# Fitting an antibody Fv to a hemerythrin domain

How does a binder grip a surface that is so comfortable in water? The site on this bacterial hemerythrin domain-containing protein is helical and crowded with glutamates, with a few hydrophobic and basic side chains among them. Covering a charged group strips away its water, and the interface has to repay that cost.

Target sequence: MPTKTPSKNVPANSSRSNSAPDAIELLESDHREVEALFEKFESARNDATKRKIAEDVCNALAVHAQVEEEIFYPACREAGVDSDLMNEAAVEHASAKELIAQILGGSGDEMWEAKVIVLSEQIEHHVEEEEGEMFVKARKAGLDSAKLGQRMAARKAELQASVATSPSKPAASPRATKAK

Starting Fv: VH: QVQLQQSDAELVKPGASVKISCKASGYASFAIRFHWVKQKPEQGLEWIGYIFPFTGNTKYNEKFKGKATLTADKSSSTAYMQLNSLTSEDSAVYFCKMLKGYYWGQGTTLTVSS VL: DIVMTQSQKFMSTSLGNRVSVTCKASQNEKGRRAWFQQKPGQSPKTLIYSASNQASGVPDRFTGSGSGTDFTLTINNVQSEDLAEYFCQQKHSGPRTFGGGTKLEIK

Predicted starting complex, target first:
Amino acid sequence: MPTKTPSKNVPANSSRSNSAPDAIELLESDHREVEALFEKFESARNDATKRKIAEDVCNALAVHAQVEEEIFYPACREAGVDSDLMNEAAVEHASAKELIAQILGGSGDEMWEAKVIVLSEQIEHHVEEEEGEMFVKARKAGLDSAKLGQRMAARKAELQASVATSPSKPAASPRATKAK
Amino acid sequence: QVQLQQSDAELVKPGASVKISCKASGYASFAIRFHWVKQKPEQGLEWIGYIFPFTGNTKYNEKFKGKATLTADKSSSTAYMQLNSLTSEDSAVYFCKMLKGYYWGQGTTLTVSS
Amino acid sequence: DIVMTQSQKFMSTSLGNRVSVTCKASQNEKGRRAWFQQKPGQSPKTLIYSASNQASGVPDRFTGSGSGTDFTLTINNVQSEDLAEYFCQQKHSGPRTFGGGTKLEIK
Repeated sequence: MPTKTPSKNVPANSSRSNSAPDAIELLESDHREVEALFEKFESARNDATKRKIAEDVCNALAVHAQVEEEIFYPACREAGVDSDLMNEAAVEHASAKELIAQILGGSGDEMWEAKVIVLSEQIEHHVEEEEGEMFVKARKAGLDSAKLGQRMAARKAELQASVATSPSKPAASPRATKAK
Repeated sequence: QVQLQQSDAELVKPGASVKISCKASGYASFAIRFHWVKQKPEQGLEWIGYIFPFTGNTKYNEKFKGKATLTADKSSSTAYMQLNSLTSEDSAVYFCKMLKGYYWGQGTTLTVSS
Repeated sequence: DIVMTQSQKFMSTSLGNRVSVTCKASQNEKGRRAWFQQKPGQSPKTLIYSASNQASGVPDRFTGSGSGTDFTLTINNVQSEDLAEYFCQQKHSGPRTFGGGTKLEIK
């Protein structure tokens, strides 16, 4: 039985290269990374540091959500995973994307820190529902697939590269380009 | 940052009820779940449940359904836990906590004694 | 419910030593776990979240590790202020559950 515990705190995927993560392991690893970013946000004291962490977690969430919507959720629906769970997850994604957009676009917004805290609570709830229900049913349907995971990892890498080549933060420009 | 202030220690008789409060101060505190934890010295920590004041949604550890009732007043950022039909087994320190345990209240000691 | 077992209720060590507090889950909980420290008369305090991520303000000498059902809190270079009880927790499935605790003492 393969070990399915990817390293989540270090960008050292190669430390576990004996077996590539399956689709669900990849998503769970992303969830741990996002949780760590939210904890760093809460503990940071400096507004500039907090703002950088907020951008990092929002970008990570945007990439994660897009991989789920393009690849994982359609695979779940095709395999007959509970359509109510899939619909709820889609609504939660829409809500999170709206907050992400407000956080990334909100120069001068006095409420930006509060929005990050609200986002963190929404994501924690979303992750609990995914890992506690959706992923359980997805495993029963065989969606803990290495092949599906390889497709998702490739797409994640493409999206991460797109974010990295977007205008990041033009320090002197008031017309900052938003990440997707 | 968030600070959690709990109500004072309680000494009560068996069969009574008690209501413990936890007031949060800080930004967005009404949008964060309040969790409750019971601690007895020899039995460690037990998660009771949470309330999400923004929606009113609750989740309970099955062991505490019927024993504990969680409510909140989001306008004052205060969560409440009512414990009913008290017995000596309910004597414990009760904590509220938020944000994965980064913020804990100071604890409320409940003593149920005849 | 996932049962969290800390088989060592007490551990003794000397200042400067390395100690490992272990915790075993009754089923795989996929890294949804934390470690808390509780000094006498105080509320618990988060040390490690999400299996291995150190909370803010926690000395670097506290690390979390492990996989599957087994995970470990390691305290390097034990200091006198590390005298406390240590609890593991999971929030992967069912109600959140805690280990029974491990009290660390210095000889």

All structures and binding effects here are predicted by computer, not measured. HC and LC mark the binder's heavy and light chains, each numbered sequentially, and target residues are labelled as such. Each design is compared with the baseline, the best design so far. The first baseline is the starting Fv, which has no reliably modelled position on the target.

## 1. HC R33N/LC G31K

Problem: HC R33 in CDR-H1 becomes a neutral asparagine, and LC G31 in CDR-L1 a lysine. Neither has known contacts. Does the pair help or hurt?

Solution: It is predicted to hurt, so the baseline stays. The binder still finds no clear placement, and neither edit can be blamed alone.

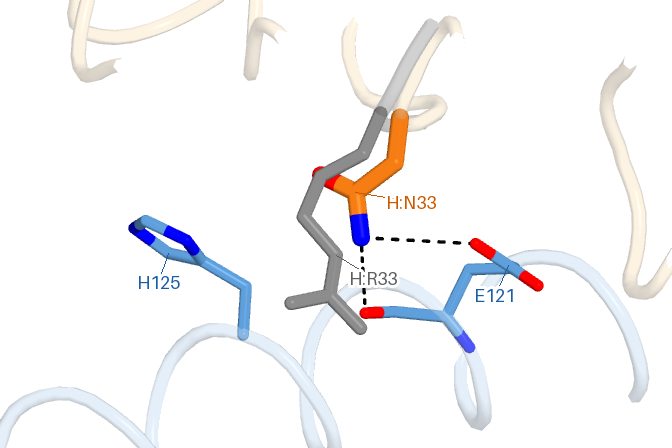
HC R33N near target E121 and H125, with the old binder laid onto the new pose, the old side chain gray, the new one orange and target residues blue. These views use one predicted model apiece and draw its polar contacts as dashes; the text counts only contacts that most of the models share.

## 2. HC R33I/L99K/Y103I

Problem: Isoleucine replaces HC R33, while CDR-H3 trades L99 for lysine and Y103 for isoleucine. Their original contacts are unknown. Should we prioritize this design?

Solution: No, predicted binding falls. Like design 1, it gives up HC R33, but without a trustworthy pose that is only a clue.

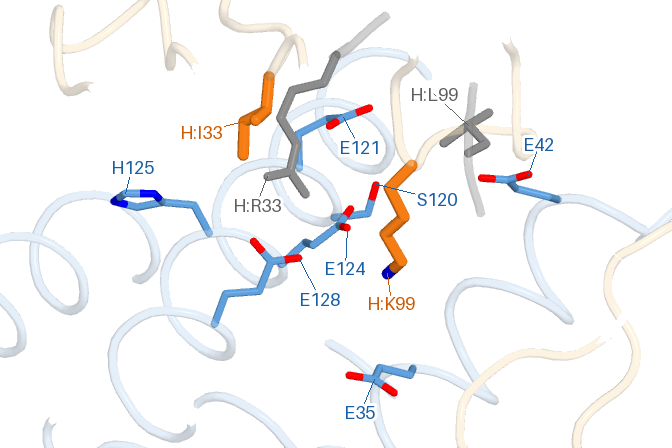
HC R33I/L99K with target E35, E42, S120, E121, E124, H125 and E128.

## 3. LC R96G

Problem: LC R96 in CDR-L3, with no established partner, loses its side chain. Does this make a weaker binder?

Solution: Yes, a weaker one in the model. Docking stays uncertain, though losing a positive charge could plausibly matter against an acidic target.

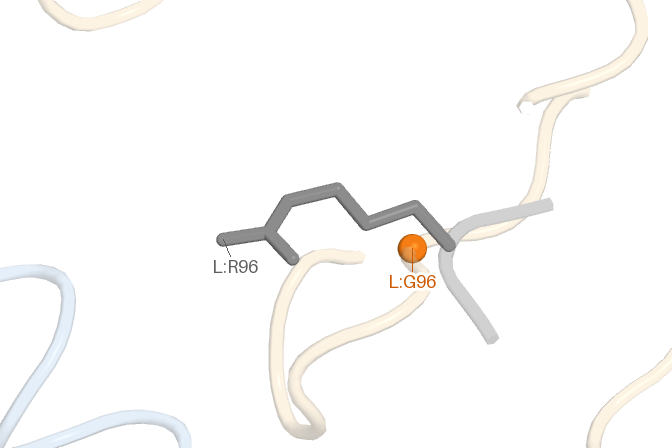
LC R96G, with the old binder laid onto the new pose and no target residue close enough to draw.

## 4. LC G31D

Problem: LC G31, whose contacts are unresolved, becomes an acidic aspartate. How would binding shift?

Solution: It would probably not shift much, and the baseline stands. With the binder still unplaced, this says little about acids at the interface.

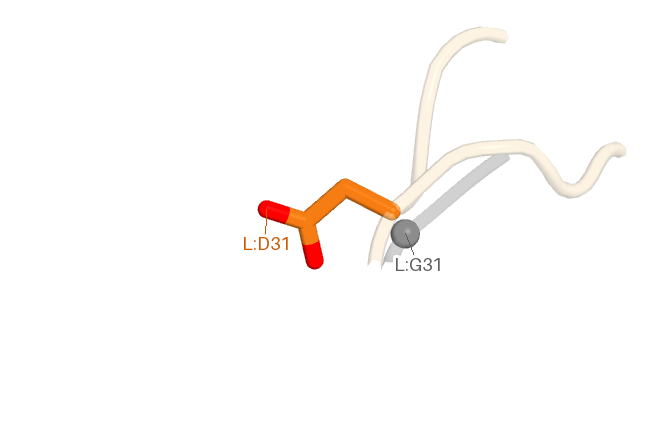
LC G31D, with the old binder laid onto the new pose and no target residue in range.

## 5. HC L99Q

Problem: HC L99, with no assignable contacts, changes from hydrophobic leucine to polar glutamine. Does that improve or worsen binding?

Solution: It worsens predicted binding and is dropped. No dependable pose emerges to explain why.

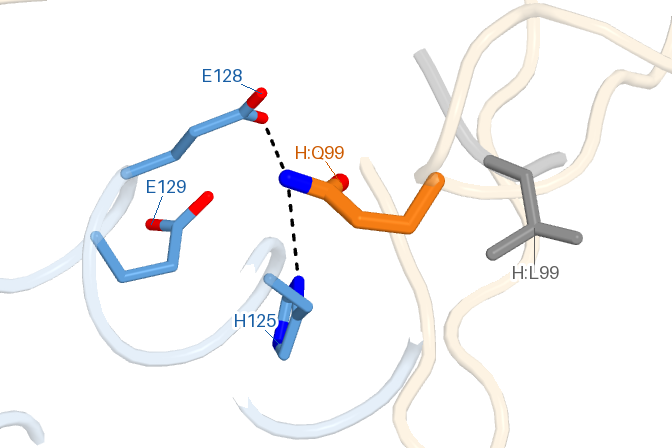
HC L99Q near target H125, E128 and E129, with the old binder laid onto the new pose.

## 6. HC Y27G

Problem: Glycine replaces HC Y27 in CDR-H1, whose contacts are also unknown. Briefly, what happens to binding?

Solution: The edit is expected to impair it, and tyrosine stays. The pose remains unsettled; the ring may supply packing or steady the loop.

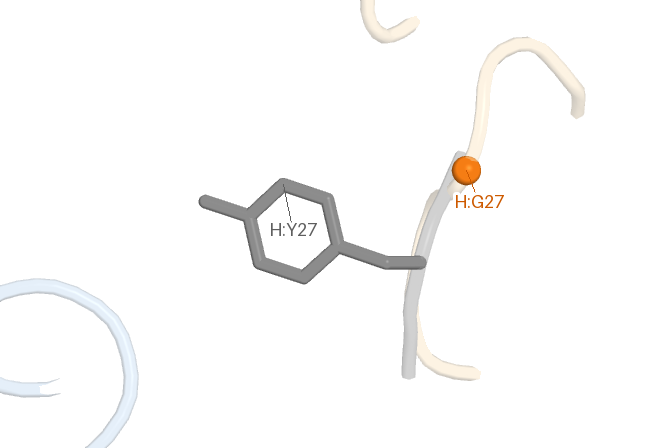
HC Y27G, with the old binder laid onto the new pose and no target residue near enough to show.

## 7. HC A31K/L99R/Y102R

Problem: Lysine replaces HC A31 in CDR-H1, and arginines replace L99 and Y102 in CDR-H3. None of the old residues has a defined partner. Do these edits help or hurt?

Solution: They help predicted binding greatly, and all enter the baseline. A credible pose appears. HC K31 rests against target V118. HC R99 forms a salt bridge with target E42 and leans on I117, while HC R102 pairs with target E39 and lies against E42.

Long basic side chains probably suit this patch because their tips meet carboxylates while their stems cover nonpolar surface. Since the edits arrive together, none earns individual credit.

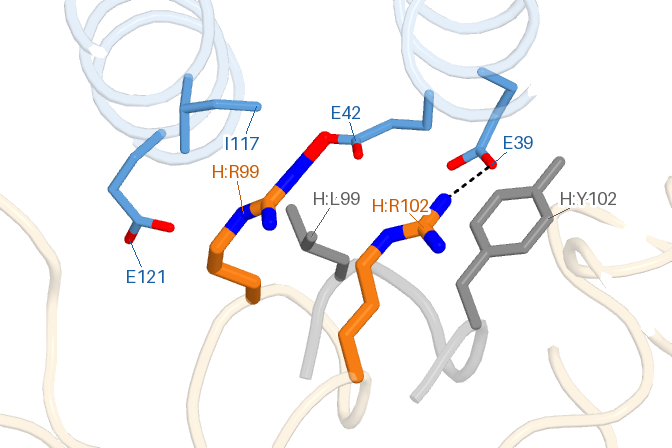
HC L99R/Y102R with target E39, E42, I117 and E121.

## 8. HC K100Y

Problem: HC K100 in CDR-H3 forms a salt bridge with target E39 and packs against E124. Is a tyrosine here worth prioritizing?

Solution: No, predicted binding falls sharply, and the edit is discarded. The binder no longer docks convincingly. The ring may be too bulky for this spot, and the lost charge could also contribute.

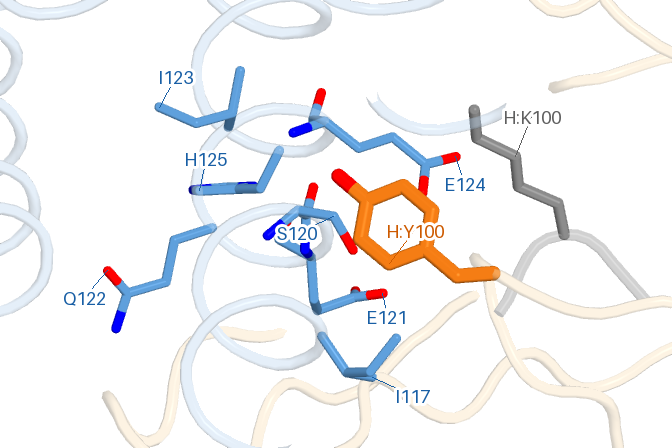
HC K100Y laid onto the earlier pose, with target I117, S120, E121, Q122, I123, E124 and H125.

## 9. HC K100N/LC Y49L

Problem: The same lysine becomes asparagine, and framework residue LC Y49, which lies against target E39, becomes leucine. Does this make a weaker binder?

Solution: No, a stronger one by prediction, and both edits join the baseline. LC L49 keeps the contact with target E39, HC N100 only grazes target E124, and HC R33 loses its salt bridge to that glutamate.

These contacts do not explain the gain, and neither edit is tested alone. Still, position 100 can do without a charge here, which suggests that bulk is tyrosine's problem in design 8.

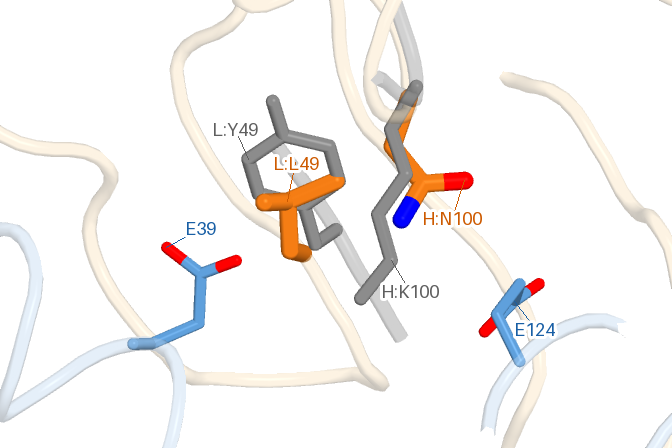
HC K100N/LC Y49L with target E39 and E124.

## 10. HC F54L

Problem: HC F54 in CDR-H2 has no persistent contact with the target. How would binding shift with leucine there?

Solution: It would probably stay about level, so the baseline is unchanged. Leucine also stays clear of the target, which likely explains the indifference. LC R96 gains a salt bridge to target E124 without evident benefit.

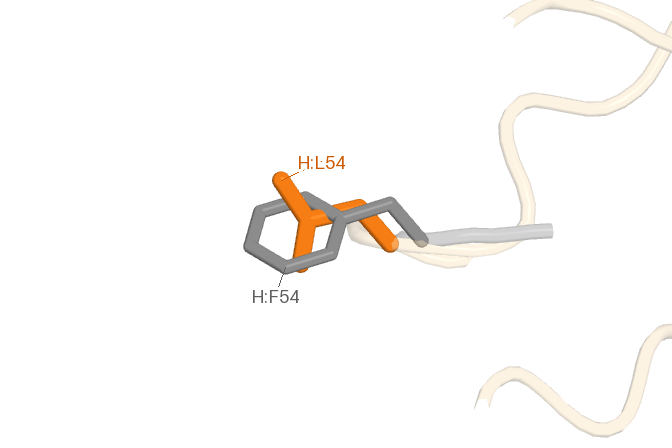
HC F54L, with no target residue close enough to draw.

## 11. HC R102N

Problem: HC R102 pairs with target E39 and packs against E42. Does a shorter, neutral asparagine improve or worsen binding?

Solution: It worsens computed binding, so arginine remains. Asparagine makes no lasting contact, and the binder shifts. HC R99 leaves target I117, LC L49 leaves target E39, and LC S50 moves its hydrogen bond from target E35 to E39.

HC R33 and R99 gain salt bridges to target E124, but these do not compensate. The reach and charge of HC R102 seem to hold the binder in register.

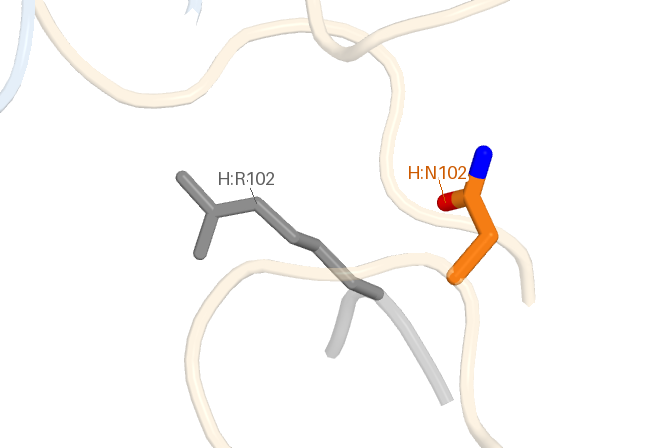
HC R102N, with the old binder laid onto the new pose and no target residue in range.

## 12. HC R102S/LC S56N/R96S

Problem: Serines replace HC R102, the partner of target E39, and LC R96, which pairs with target E128. LC S56 in CDR-L2, resting against target E42, becomes asparagine. Briefly, the effect on binding?

Solution: Predicted binding is badly impaired, and the baseline holds. HC S102 and LC N56 merely brush target E42, and LC S96 has no stable contact. The pose moves, separating HC R33 from target E121, HC R99 from target I117, and LC S50 from its hydrogen bond with target E35.

Losing charged anchors at both ends of the site is a likely cause, though the edits cannot be separated.

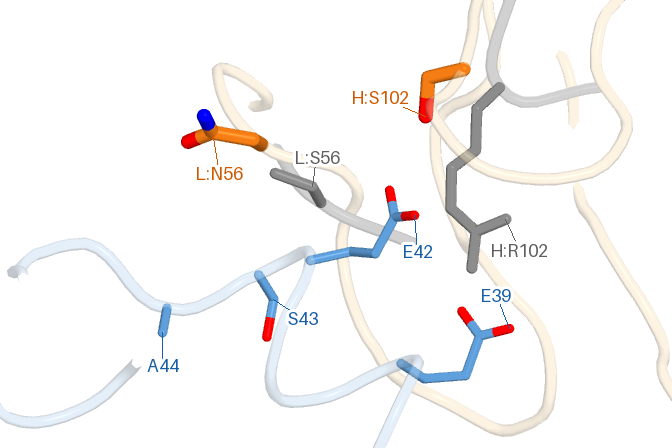
HC R102S/LC S56N with target E39, E42, S43 and A44.

## 13. HC R33N

Problem: HC R33 forms salt bridges with target E121 and E128, packs against E121 and H125, and makes a backbone hydrogen bond with E121. Does asparagine, now as a lone edit, help or hurt?

Solution: It hurts in the prediction and is not kept. Asparagine offers only a hydrogen bond to target E128. The binder shifts, bringing HC K31 against target Q122 and HC R99 against target E121. A short amide apparently cannot replace a cation that spans glutamates two helical turns apart.

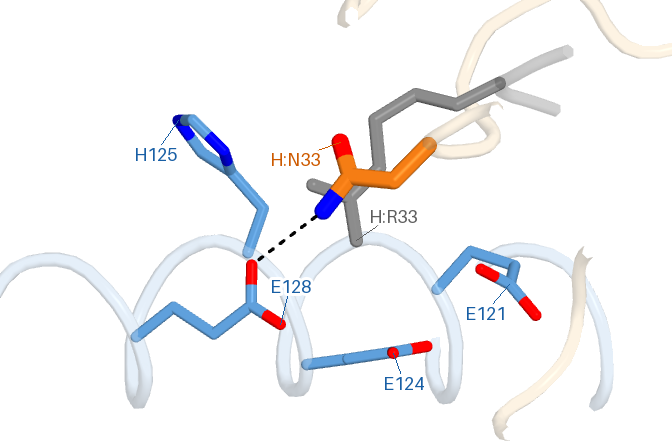
HC R33N with target E121, E124, H125 and E128.

## 14. LC S50N

Problem: LC S50 in CDR-L2 hydrogen-bonds to target E35. Should we prioritize asparagine here?

Solution: There is no particular reason to; predicted binding is about the same, and serine stays. Asparagine packs against target E35 instead of hydrogen-bonding, and LC R96 picks up a salt bridge to target E124. The changes may roughly cancel.

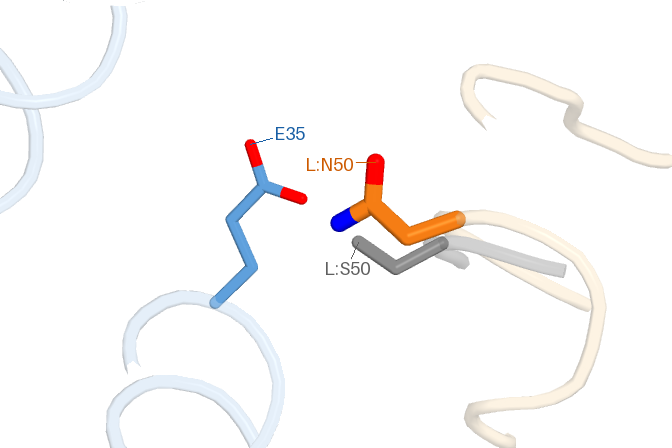
LC S50N beside target E35.

## 15. LC R96K

Problem: LC R96 forms a salt bridge with target E128. Does exchanging it for lysine make a weaker binder?

Solution: No, the model favors lysine, and this becomes the baseline. The salt bridge survives, and LC S50 gains packing against target E35. Charge seems important here, given the predicted losses in designs with glycine or serine. Lysine's slimmer tip may fit better, although the contacts do not settle this.

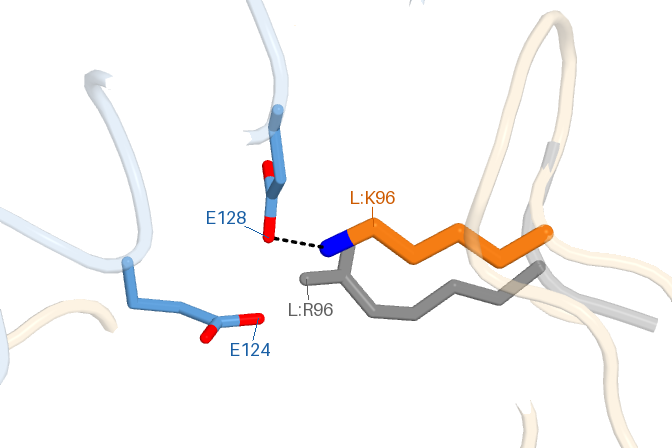
LC R96K with target E124 and E128.

## What the target wants

The best design overall is design 15, carrying HC A31K/L99R/K100N/Y102R and LC Y49L/R96K. It is predicted to bind far better than the starting Fv, with moderate confidence in the interface.

Final Fv: VH: QVQLQQSDAELVKPGASVKISCKASGYASFKIRFHWVKQKPEQGLEWIGYIFPFTGNTKYNEKFKGKATLTADKSSSTAYMQLNSLTSEDSAVYFCKMRNGRYWGQGTTLTVSS VL: DIVMTQSQKFMSTSLGNRVSVTCKASQNEKGRRAWFQQKPGQSPKTLILSASNQASGVPDRFTGSGSGTDFTLTINNVQSEDLAEYFCQQKHSGPKTFGGGTKLEIK

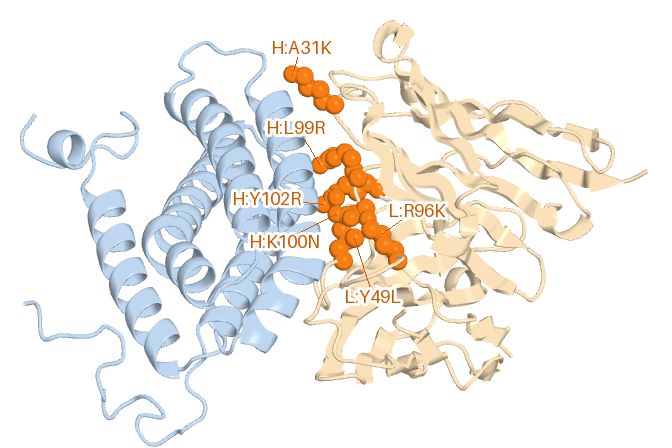
The final complex, with the target pale blue, the binder pale orange and side chains that differ from the start as orange spheres.

The predictions favor long, basic side chains placed against particular glutamates. HC R99 and R102 engage target E42 and E39, HC R33 spans target E121 and E128, and LC K96 also meets target E128. Untested positions extend the pattern: HC K59 pairs with target E129, LC K91 with target E124, and LC R32 with target E35 and E124. Charge is not welcome everywhere, since LC K30 and R32 sit close to target R139 and R32, respectively, and may be repelled.

Aromatic rings and aliphatic stems supply the modelled packing: HC Y27 on target A114 and I117, HC K31 on target V118, and HC F52 on target H125. HC 54 and LC 50 tolerate the modest swaps tried.

The predictions argue against a bulky ring at HC 100, where the final design has a compact asparagine, and against short, neutral replacements at HC 33, HC 102 or LC 96. They favor preserving those anchors over simply accumulating salt bridges.